# Editing a nanobody against a DUF4164 family protein

The target is a DUF4164 family protein from Pseudomonadota: MADGNDAQRELNEITGALDVLFTLRVEFATWLEEAQSEERKEELDNVFRHVAAMEEEFQRRREAIAKQLAGG

The starting nanobody, numbered sequentially rather than by an antibody scheme: EVQLVESGGGLVQPGGSLRLSCAASGRTDNVDAMGWYRQAPGKGRELVAGIDADGSLTGYADSVKGRFTISRDNAKNTLYLQMNSLRPEDTAVYYCAFFFIGGRGGRYIVTTYWGQGTLVTVSS

Predicted complex (target, then binder):
Amino acid sequence: MADGNDAQRELNEITGALDVLFTLRVEFATWLEEAQSEERKEELDNVFRHVAAMEEEFQRRREAIAKQLAGG
Amino acid sequence: EVQLVESGGGLVQPGGSLRLSCAASGRTDNVDAMGWYRQAPGKGRELVAGIDADGSLTGYADSVKGRFTISRDNAKNTLYLQMNSLRPEDTAVYYCAFFFIGGRGGRYIVTTYWGQGTLVTVSS
Repeated sequence: MADGNDAQRELNEITGALDVLFTLRVEFATWLEEAQSEERKEELDNVFRHVAAMEEEFQRRREAIAKQLAGG
Repeated sequence: EVQLVESGGGLVQPGGSLRLSCAASGRTDNVDAMGWYRQAPGKGRELVAGIDADGSLTGYADSVKGRFTISRDNAKNTLYLQMNSLRPEDTAVYYCAFFFIGGRGGRYIVTTYWGQGTLVTVSS
């Protein structure tokens, strides 16, 4: 198990990654709405889905680290 | 249906501060994300700051990081942008946006509502 300093560092890094992933999710959502062709919509939907999945995974990891830090 | 009204723009000297507000009305209980965008004359619209529905995630353009803060008052259904240390290059019309993201048949469908915009001019 990581000690408290290592866990806090990982929490900070994951929070930063989540902010980037969220920003990308918002950007891709805008691009998906603006897309003019079915081919472009399908391409953007695929990317958006992967970004959303990564965000969910990192949120789970952040939640787990936060519980570890609270539990001692 | 969602209606968004921005306010708080104006003329300010470099180094000054402004706080923009975006009052939302209508059905906002299922909003997925909100954001502030800006558009300078002759340029494309760019994301300035975003915040997710529960306020746990935020994102900022590199050019405003450390100077601007996005926040939401759920009780008043209002999105804010605190803008500090303003520079002439921050001059733009600022728009708020509410994003609703749904799915049908496995493909994401996005509906976006925009305000009419509020002008921020940073000049001496």

All structures and binding outcomes here are predicted, not measured.

## Candidate 1

Phe99→Tyr with Arg107→Lys leaves the binder's predicted hold looser than that of the starting design, which remains the running best. In the binder's CDR3 loop, Phe99 rests on target Val26, while Arg107 forms a salt bridge to target Glu38 and lies against Asp45. The variant cannot be placed reliably, so an awkwardly buried hydroxyl or lysine's shorter reach are only possible causes.

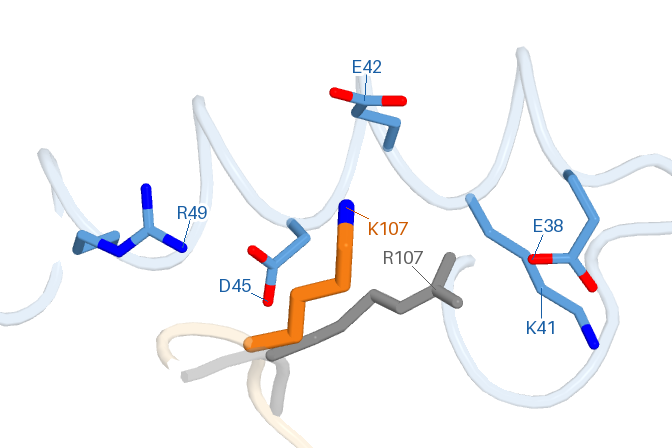
Arg107→Lys near target Glu38, Glu42 and Asp45, with the old side chain gray, the new one orange and target residues blue. Each close-up shows one of several predicted models, with close polar atoms joined by dashes; the text goes by what most predictions agree on, which may be fewer bonds.

## Candidate 2

Ala53→Ser with Phe99→Ala, placed in the running best, seems unfavorable to predicted binding. Ala53 in CDR2 has no stable target contact, whereas trimming Phe99 removes the ring that covers target Val26. Lost hydrophobic packing is a reasonable guess, though there is no dependable pose to check.

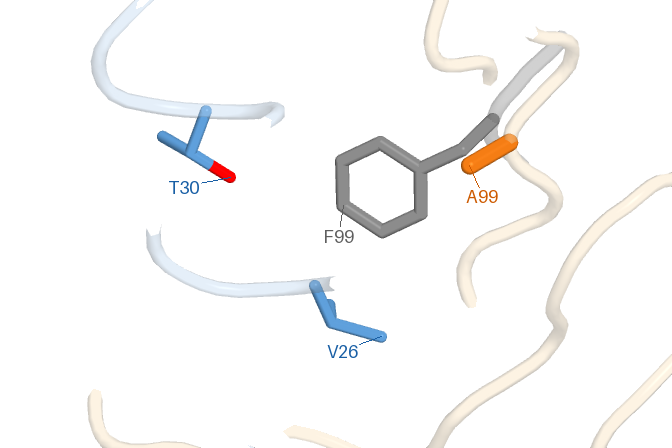
Phe99→Ala beside target Val26 and Thr30.

## Candidate 3

The binder with Leu57→Ser and Arg107→Tyr is predicted to underperform the running best. Leu57 in CDR2 sits on target Leu18 and Phe22, a greasy patch that serine would cover poorly, and tyrosine cannot replace the salt bridge to target Glu38. Either loss could matter, and the new pose is uncertain.

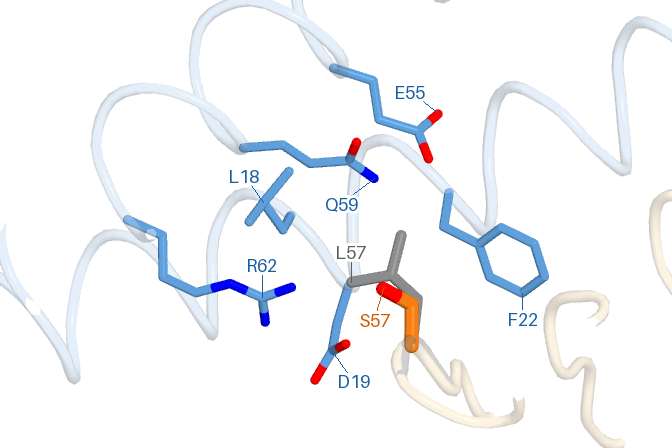
Leu57→Ser, overlaid on the earlier pose, near target Leu18 and Phe22.

## Candidate 4

In terms of modelled binding, Tyr108→Phe with Thr112→Glu makes the binder inferior to the running best. In CDR3, Tyr108 leans on target Phe48 and Arg49 and has a backbone hydrogen bond with Asp45, while Thr112 hydrogen-bonds to target Glu33. No clear pose emerges, but a glutamate beside Glu33 would plausibly be repelled.

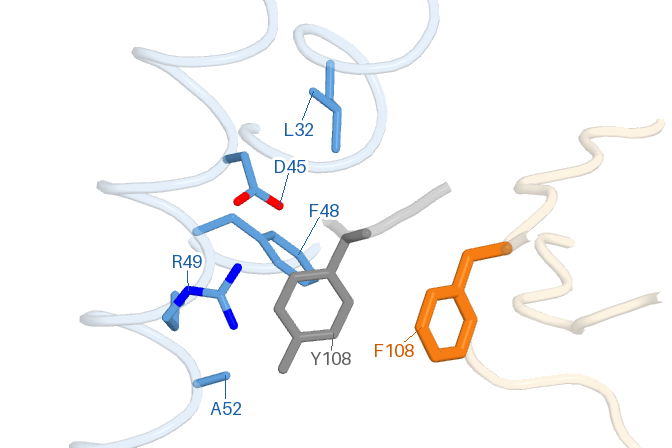
Tyr108→Phe, overlaid on the earlier pose, near target Asp45, Phe48 and Arg49.

## Candidate 5

Judged against the running best, the variant with Leu57→Phe and Thr111→Ser has a looser predicted hold. Binder Thr111 only grazes target Glu33, so suspicion falls on fitting a rigid ring where Leu57 meets target Leu18 and Phe22. The model is too uncertain to confirm this.

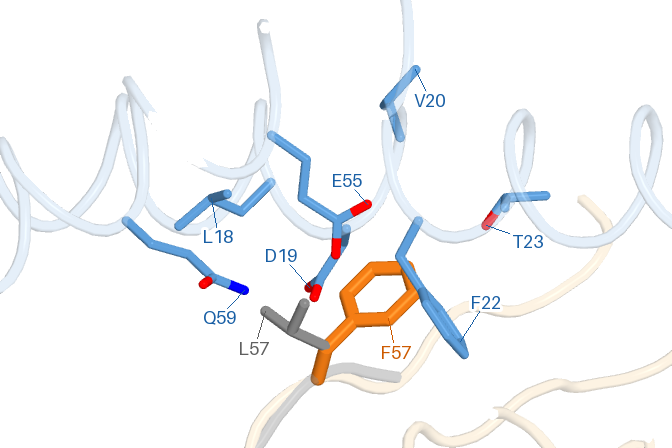
Leu57→Phe, overlaid on the earlier pose, near target Leu18, Asp19 and Phe22.

## Candidate 6

The variant with Ala33→Ile and Gly103→Arg is predicted to be a far stronger binder than the running best, and both edits carry forward. In CDR1, Ala33 reaches only target Phe22, whereas isoleucine spans Phe22 and Val26, one helical turn apart. In CDR3, Gly103 has no lasting contact, and arginine merely brushes target Arg49.

Elsewhere, binder Ser56 gains a backbone hydrogen bond with target Arg62, and binder Leu57 picks up target Gln59. Better filling of the hydrophobic patch is the likeliest explanation, though the two edits are not separated here.

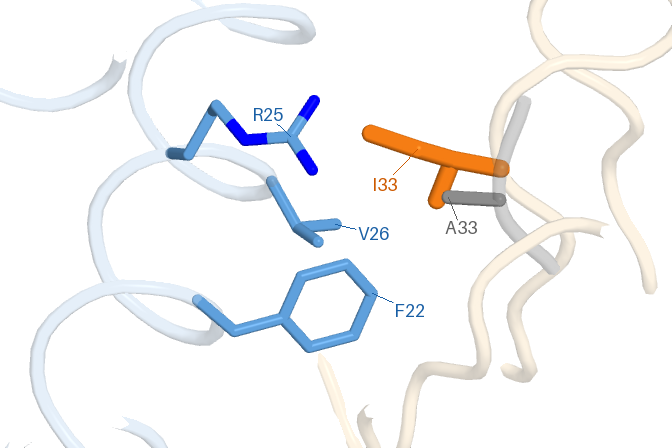
Ala33→Ile beside target Phe22, Arg25 and Val26.

## Candidate 7

Gly59→Gln with Arg107→His leaves the predicted hold far looser than the running best's. In CDR2, glutamine presses on target Phe22 and Thr23, which glycine only skims. His107 hydrogen-bonds to target Asp45 but gives up the Glu38 salt bridge. Despite some new packing, the backbone hydrogen bonds with target Arg62 and Glu33 also go, suggesting that lost charge, added bulk or both disturb the fit.

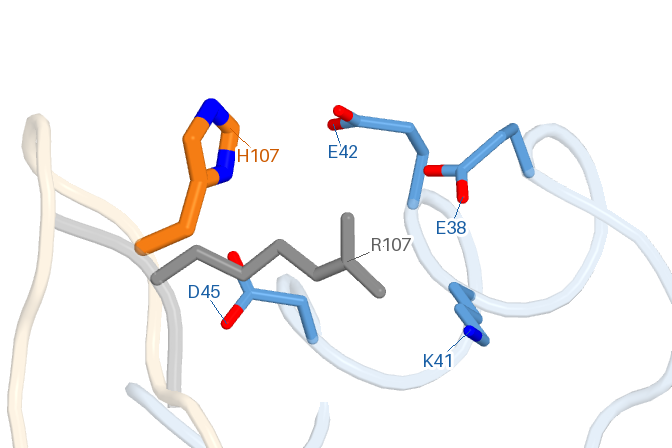
Arg107→His among target Glu38, Lys41, Glu42 and Asp45.

## Candidate 8

Ile51→Arg with Gly106→Asn seems inconsequential for predicted binding, so the running best stays. Before and after, binder position 51 hardly meets target Phe22, and position 106 only skirts target Asp45 and Arg49. Such marginal contacts probably leave little to gain or lose.

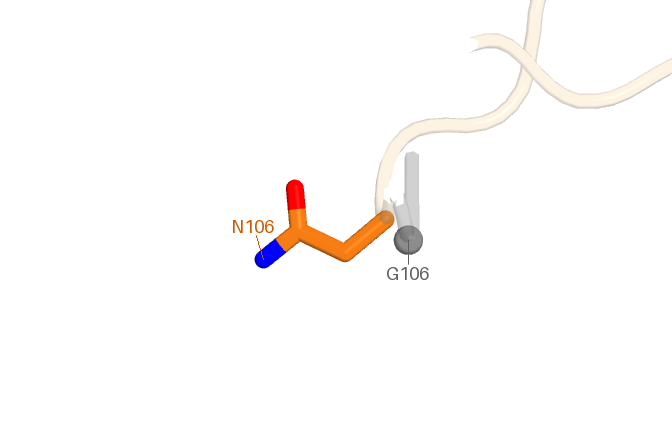
Gly106→Asn, with no target residue close enough to draw.

## Candidate 9

The binder with Ile33→Tyr and Leu57→Ile is predicted to fall far short of the running best. Both original residues lie against target Phe22, and the variant has no trustworthy pose. Tyrosine may be too large for the space over target Phe22 and Val26, and isoleucine, branching nearer the backbone, may not reproduce leucine's fit.

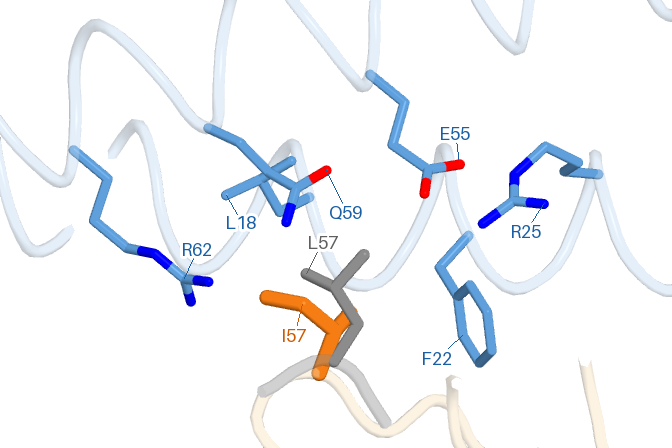
Leu57→Ile, overlaid on the earlier pose, near target Leu18, Phe22 and Gln59.

## Candidate 10

Phe99→Leu with Ile109→Leu is expected to make the binder superior to the running best, and both edits are kept. In the outgoing design Phe99 rests on target Thr30, while leucine only lightly touches Val26, Ala29 and Thr30. Binder position 109 has no persistent target contact either way. The contacts do not explain this gain.

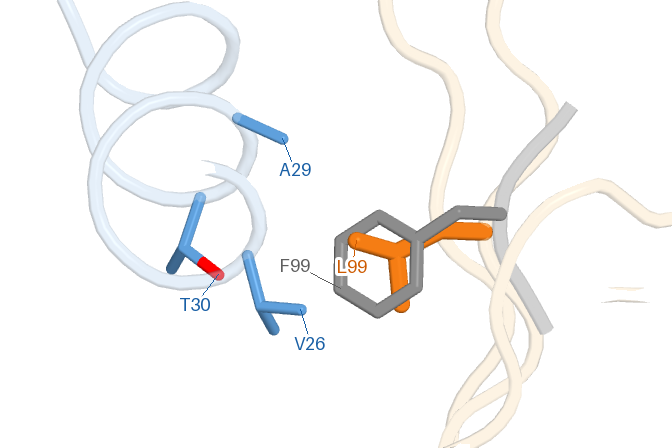
Phe99→Leu beside target Val26, Ala29 and Thr30.

## Candidate 11

Judged against the running best, the variant with Gly59→Tyr and Arg103→Trp has a much looser computed hold. Arg103 has no steady partner in the running best, while Gly59 lies just off target Asp19, Phe22 and Thr23. A large ring there could crowd the helix, but the variant's placement is unreliable and tryptophan may share the blame.

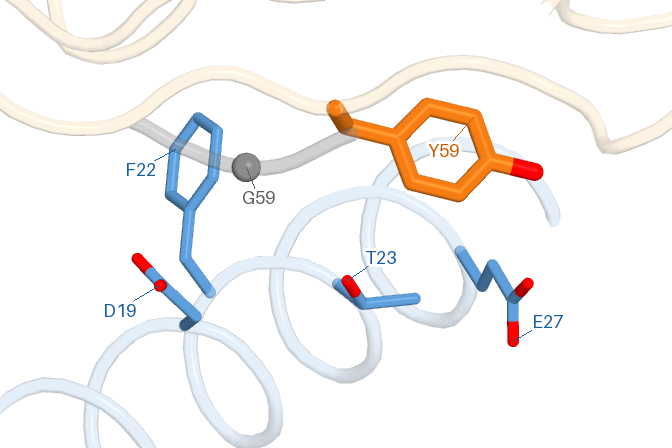
Gly59→Tyr near target Asp19, Phe22 and Thr23.

## Candidate 12

The variant with Gly59→Leu and Tyr108→Trp, set against the running best, is a far weaker binder in the prediction. Leu59 now packs against target Phe22, Thr23 and Val26, and Trp108 keeps tyrosine's contacts while adding target Ala52. However, binder Leu47 loses target Glu27, and binder Leu57 trades target Glu55 and Gln59 for Asp19. Extra bulk apparently buys local contact at the expense of the wider fit.

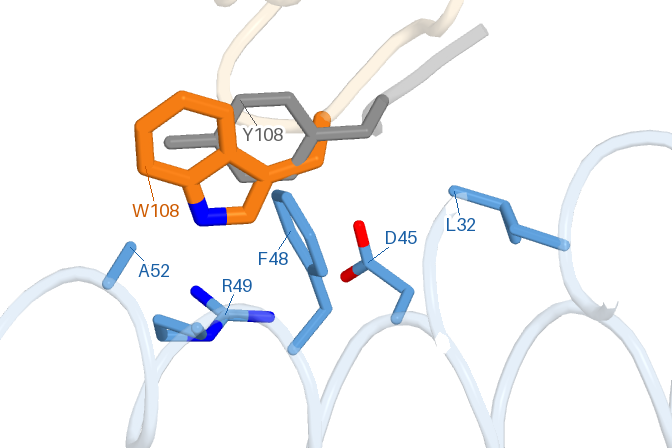
Tyr108→Trp near target Asp45, Phe48, Arg49 and Ala52.

## Candidate 13

Gly106→Gln with Thr112→Asn leaves the predicted hold about as it is in the running best, and neither edit is kept. Binder position 106 stays at the fringe. Asn112 lies against target Glu33 without threonine's hydrogen bonds, which suggests those bonds are dispensable.

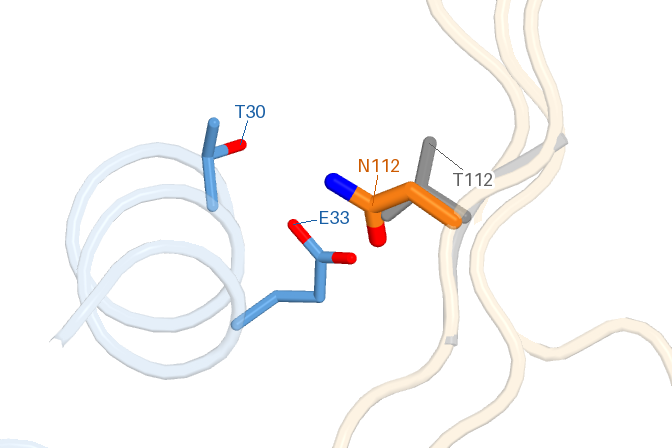
Thr112→Asn beside target Thr30 and Glu33.

## Candidate 14

Gly50→Asp with Leu57→Tyr, placed in the running best, seems highly unfavorable to modelled binding. Gly50 in CDR2 sits just within reach of target Phe22, and Leu57 covers target Leu18, Phe22, Glu55 and Gln59. No convincing pose results. Aspartate may bury a charge beside a hydrophobic ring, and tyrosine may overfill leucine's site.

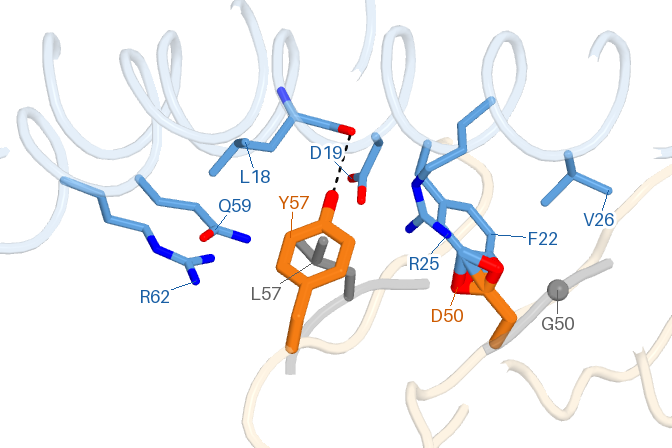
Leu57→Tyr and Gly50→Asp near target Leu18, Phe22 and Val26.

## Candidate 15

The binder with Leu57→Gln and Arg103→Leu is predicted to match the running best, which stays in place. Glutamine still covers target Leu18 and Phe22, and a new hydrogen bond to Asp19 may offset the packing lost at Glu55 and Gln59. Neither residue at binder position 103 holds a steady contact, hinting that Arg103 is not essential.

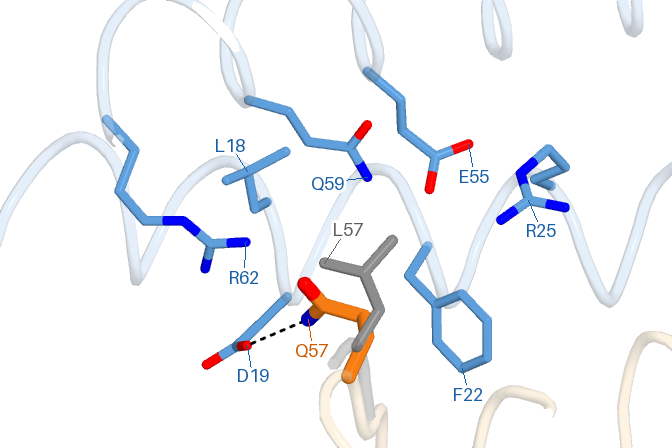
Leu57→Gln near target Leu18, Asp19 and Phe22.

## Candidate 16

In terms of predicted binding, Arg107→Asn with Val110→Tyr makes the binder far inferior to the running best. Arg107 here pairs with both target Glu38 and Glu42, whereas neutral asparagine only grazes Asp45. Val110 sits on target Ala29 and Glu33, but tyrosine reaches instead to Leu32 and Phe48 and hydrogen-bonds to Asp45. These new contacts apparently cannot repay the lost salt bridges, along with the backbone hydrogen bonds lost at binder Tyr108 and Thr112.

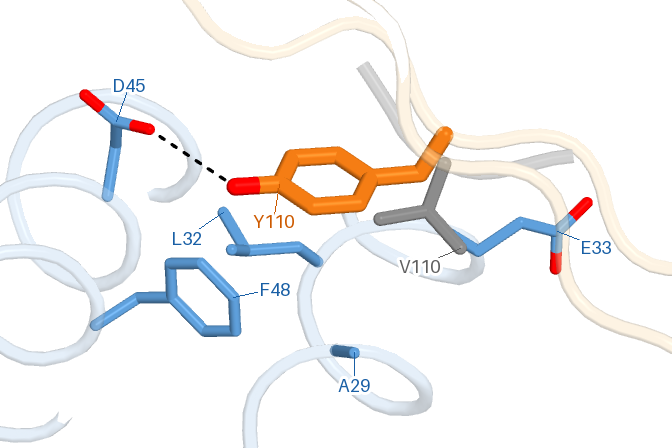
Val110→Tyr among target Ala29, Leu32, Glu33, Asp45 and Phe48.

## Candidate 17

Judged against the running best, the variant with Tyr108→Asn and Thr112→Ile has a firmer predicted hold, and both edits carry forward. Asn108 gives up target Arg49 but keeps Phe48 and the backbone bond with Asp45, adding another hydrogen bond to that aspartate. Ile112 exchanges hydrogen bonds with target Glu33 for packing on Thr30 and Glu33.

Binder Tyr37 also settles against target Thr30, and binder Arg107 against target Lys41. An amide suits a carboxylate, and isoleucine can cover the carbon atoms of polar side chains, so either edit could contribute.

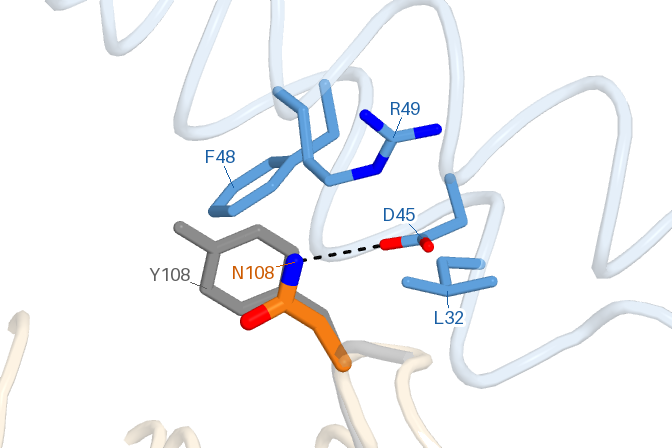
Tyr108→Asn near target Asp45, Phe48 and Arg49.

## Candidate 18

The variant with Gly59→Tyr and Leu99→Phe is computed to be a weaker binder than the running best. Both rings turn glancing contacts into packing, Tyr59 on target Phe22 and Thr23, and Phe99 on target Val26, Ala29 and Thr30. Binder Asp32 also gains a salt bridge to target Arg25.

In exchange, the binder's framework residues Tyr37 and Leu47 lose target Thr30 and Val26 respectively, and binder Asp52 approaches the like-charged target Glu55. The rings may be propping the framework away from the helix.

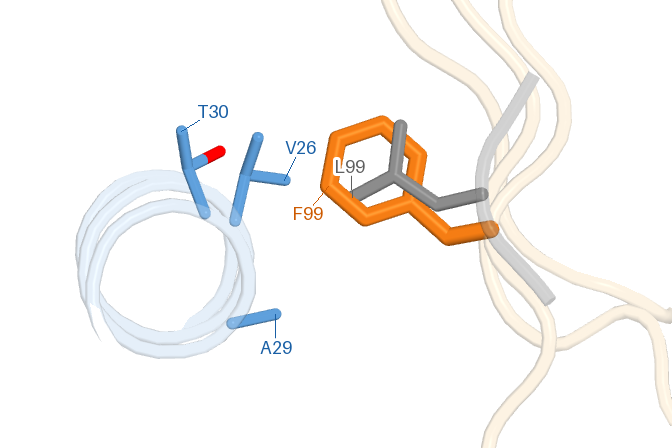
Leu99→Phe beside target Val26, Ala29 and Thr30.

## Candidate 19

Ile33→Ala with Asn108→Tyr leaves the predicted hold far looser than the running best's. Both edits restore starting residues, and the binder shifts on the target. Position 33 leaves target Phe22 and Val26 for a faint touch on Leu24, while position 108 moves from target Asp45 and Phe48 to His50, Met54, Glu57 and Arg61. Ile33, Asn108 or both probably help fix the binder's position.

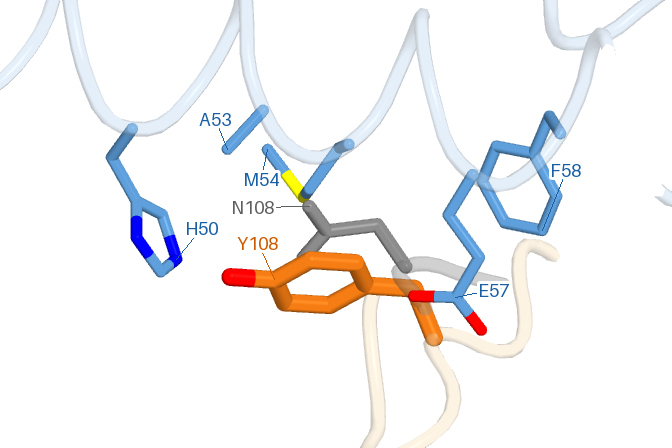
Asn108→Tyr near target His50, Met54 and Glu57, with the earlier binder overlaid on the variant's pose.

## What this target wants from a binder

The best design overall is candidate 17: EVQLVESGGGLVQPGGSLRLSCAASGRTDNVDIMGWYRQAPGKGRELVAGIDADGSLTGYADSVKGRFTISRDNAKNTLYLQMNSLRPEDTAVYYCAFLFIGRRGGRNLVTIYWGQGTLVTVSS

It carries Ala33→Ile, Phe99→Leu, Gly103→Arg, Tyr108→Asn, Ile109→Leu and Thr112→Ile. It is predicted to bind far better than the start, with a confidently modelled interface.

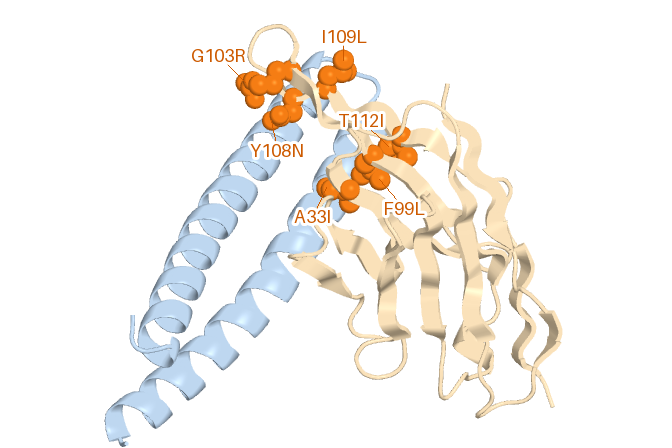
The final complex, with the target pale blue, the binder pale orange and side chains that differ from the start as orange spheres.

Every candidate pairs two edits, so preferences at single positions are inferences.

Along the target's helical face at Leu18, Phe22 and Val26, the predictions favor medium-sized aliphatic side chains: isoleucine at binder position 33 and leucine at 57, where glutamine also appears tolerated. Binder Asp52 adds packing on Phe22. The framework contributes too, with Tyr37 on target Thr30, Leu47 on target Val26 and Glu27, and Tyr60 and Lys65 making polar contacts with target Asp19.

Facing the target's acidic Glu38, Glu42 and Asp45, they favor arginine at binder position 107 and a compact hydrogen-bonding asparagine at 108. Nonpolar CDR3 residues complete the interface: Ile101 on target Phe48, Val110 on target Ala29, Leu32 and Glu33, and Ile112 on target Thr30 and Glu33.

The predictions also favor keeping glycine at binder positions 50 and 59, and leucine at 99. They argue against replacing Arg107, placing an acid at 50 or 112, or putting aromatic rings at 33, 57 or 110. Larger side chains often add local contacts while others disappear, so judge each edit by the whole interface.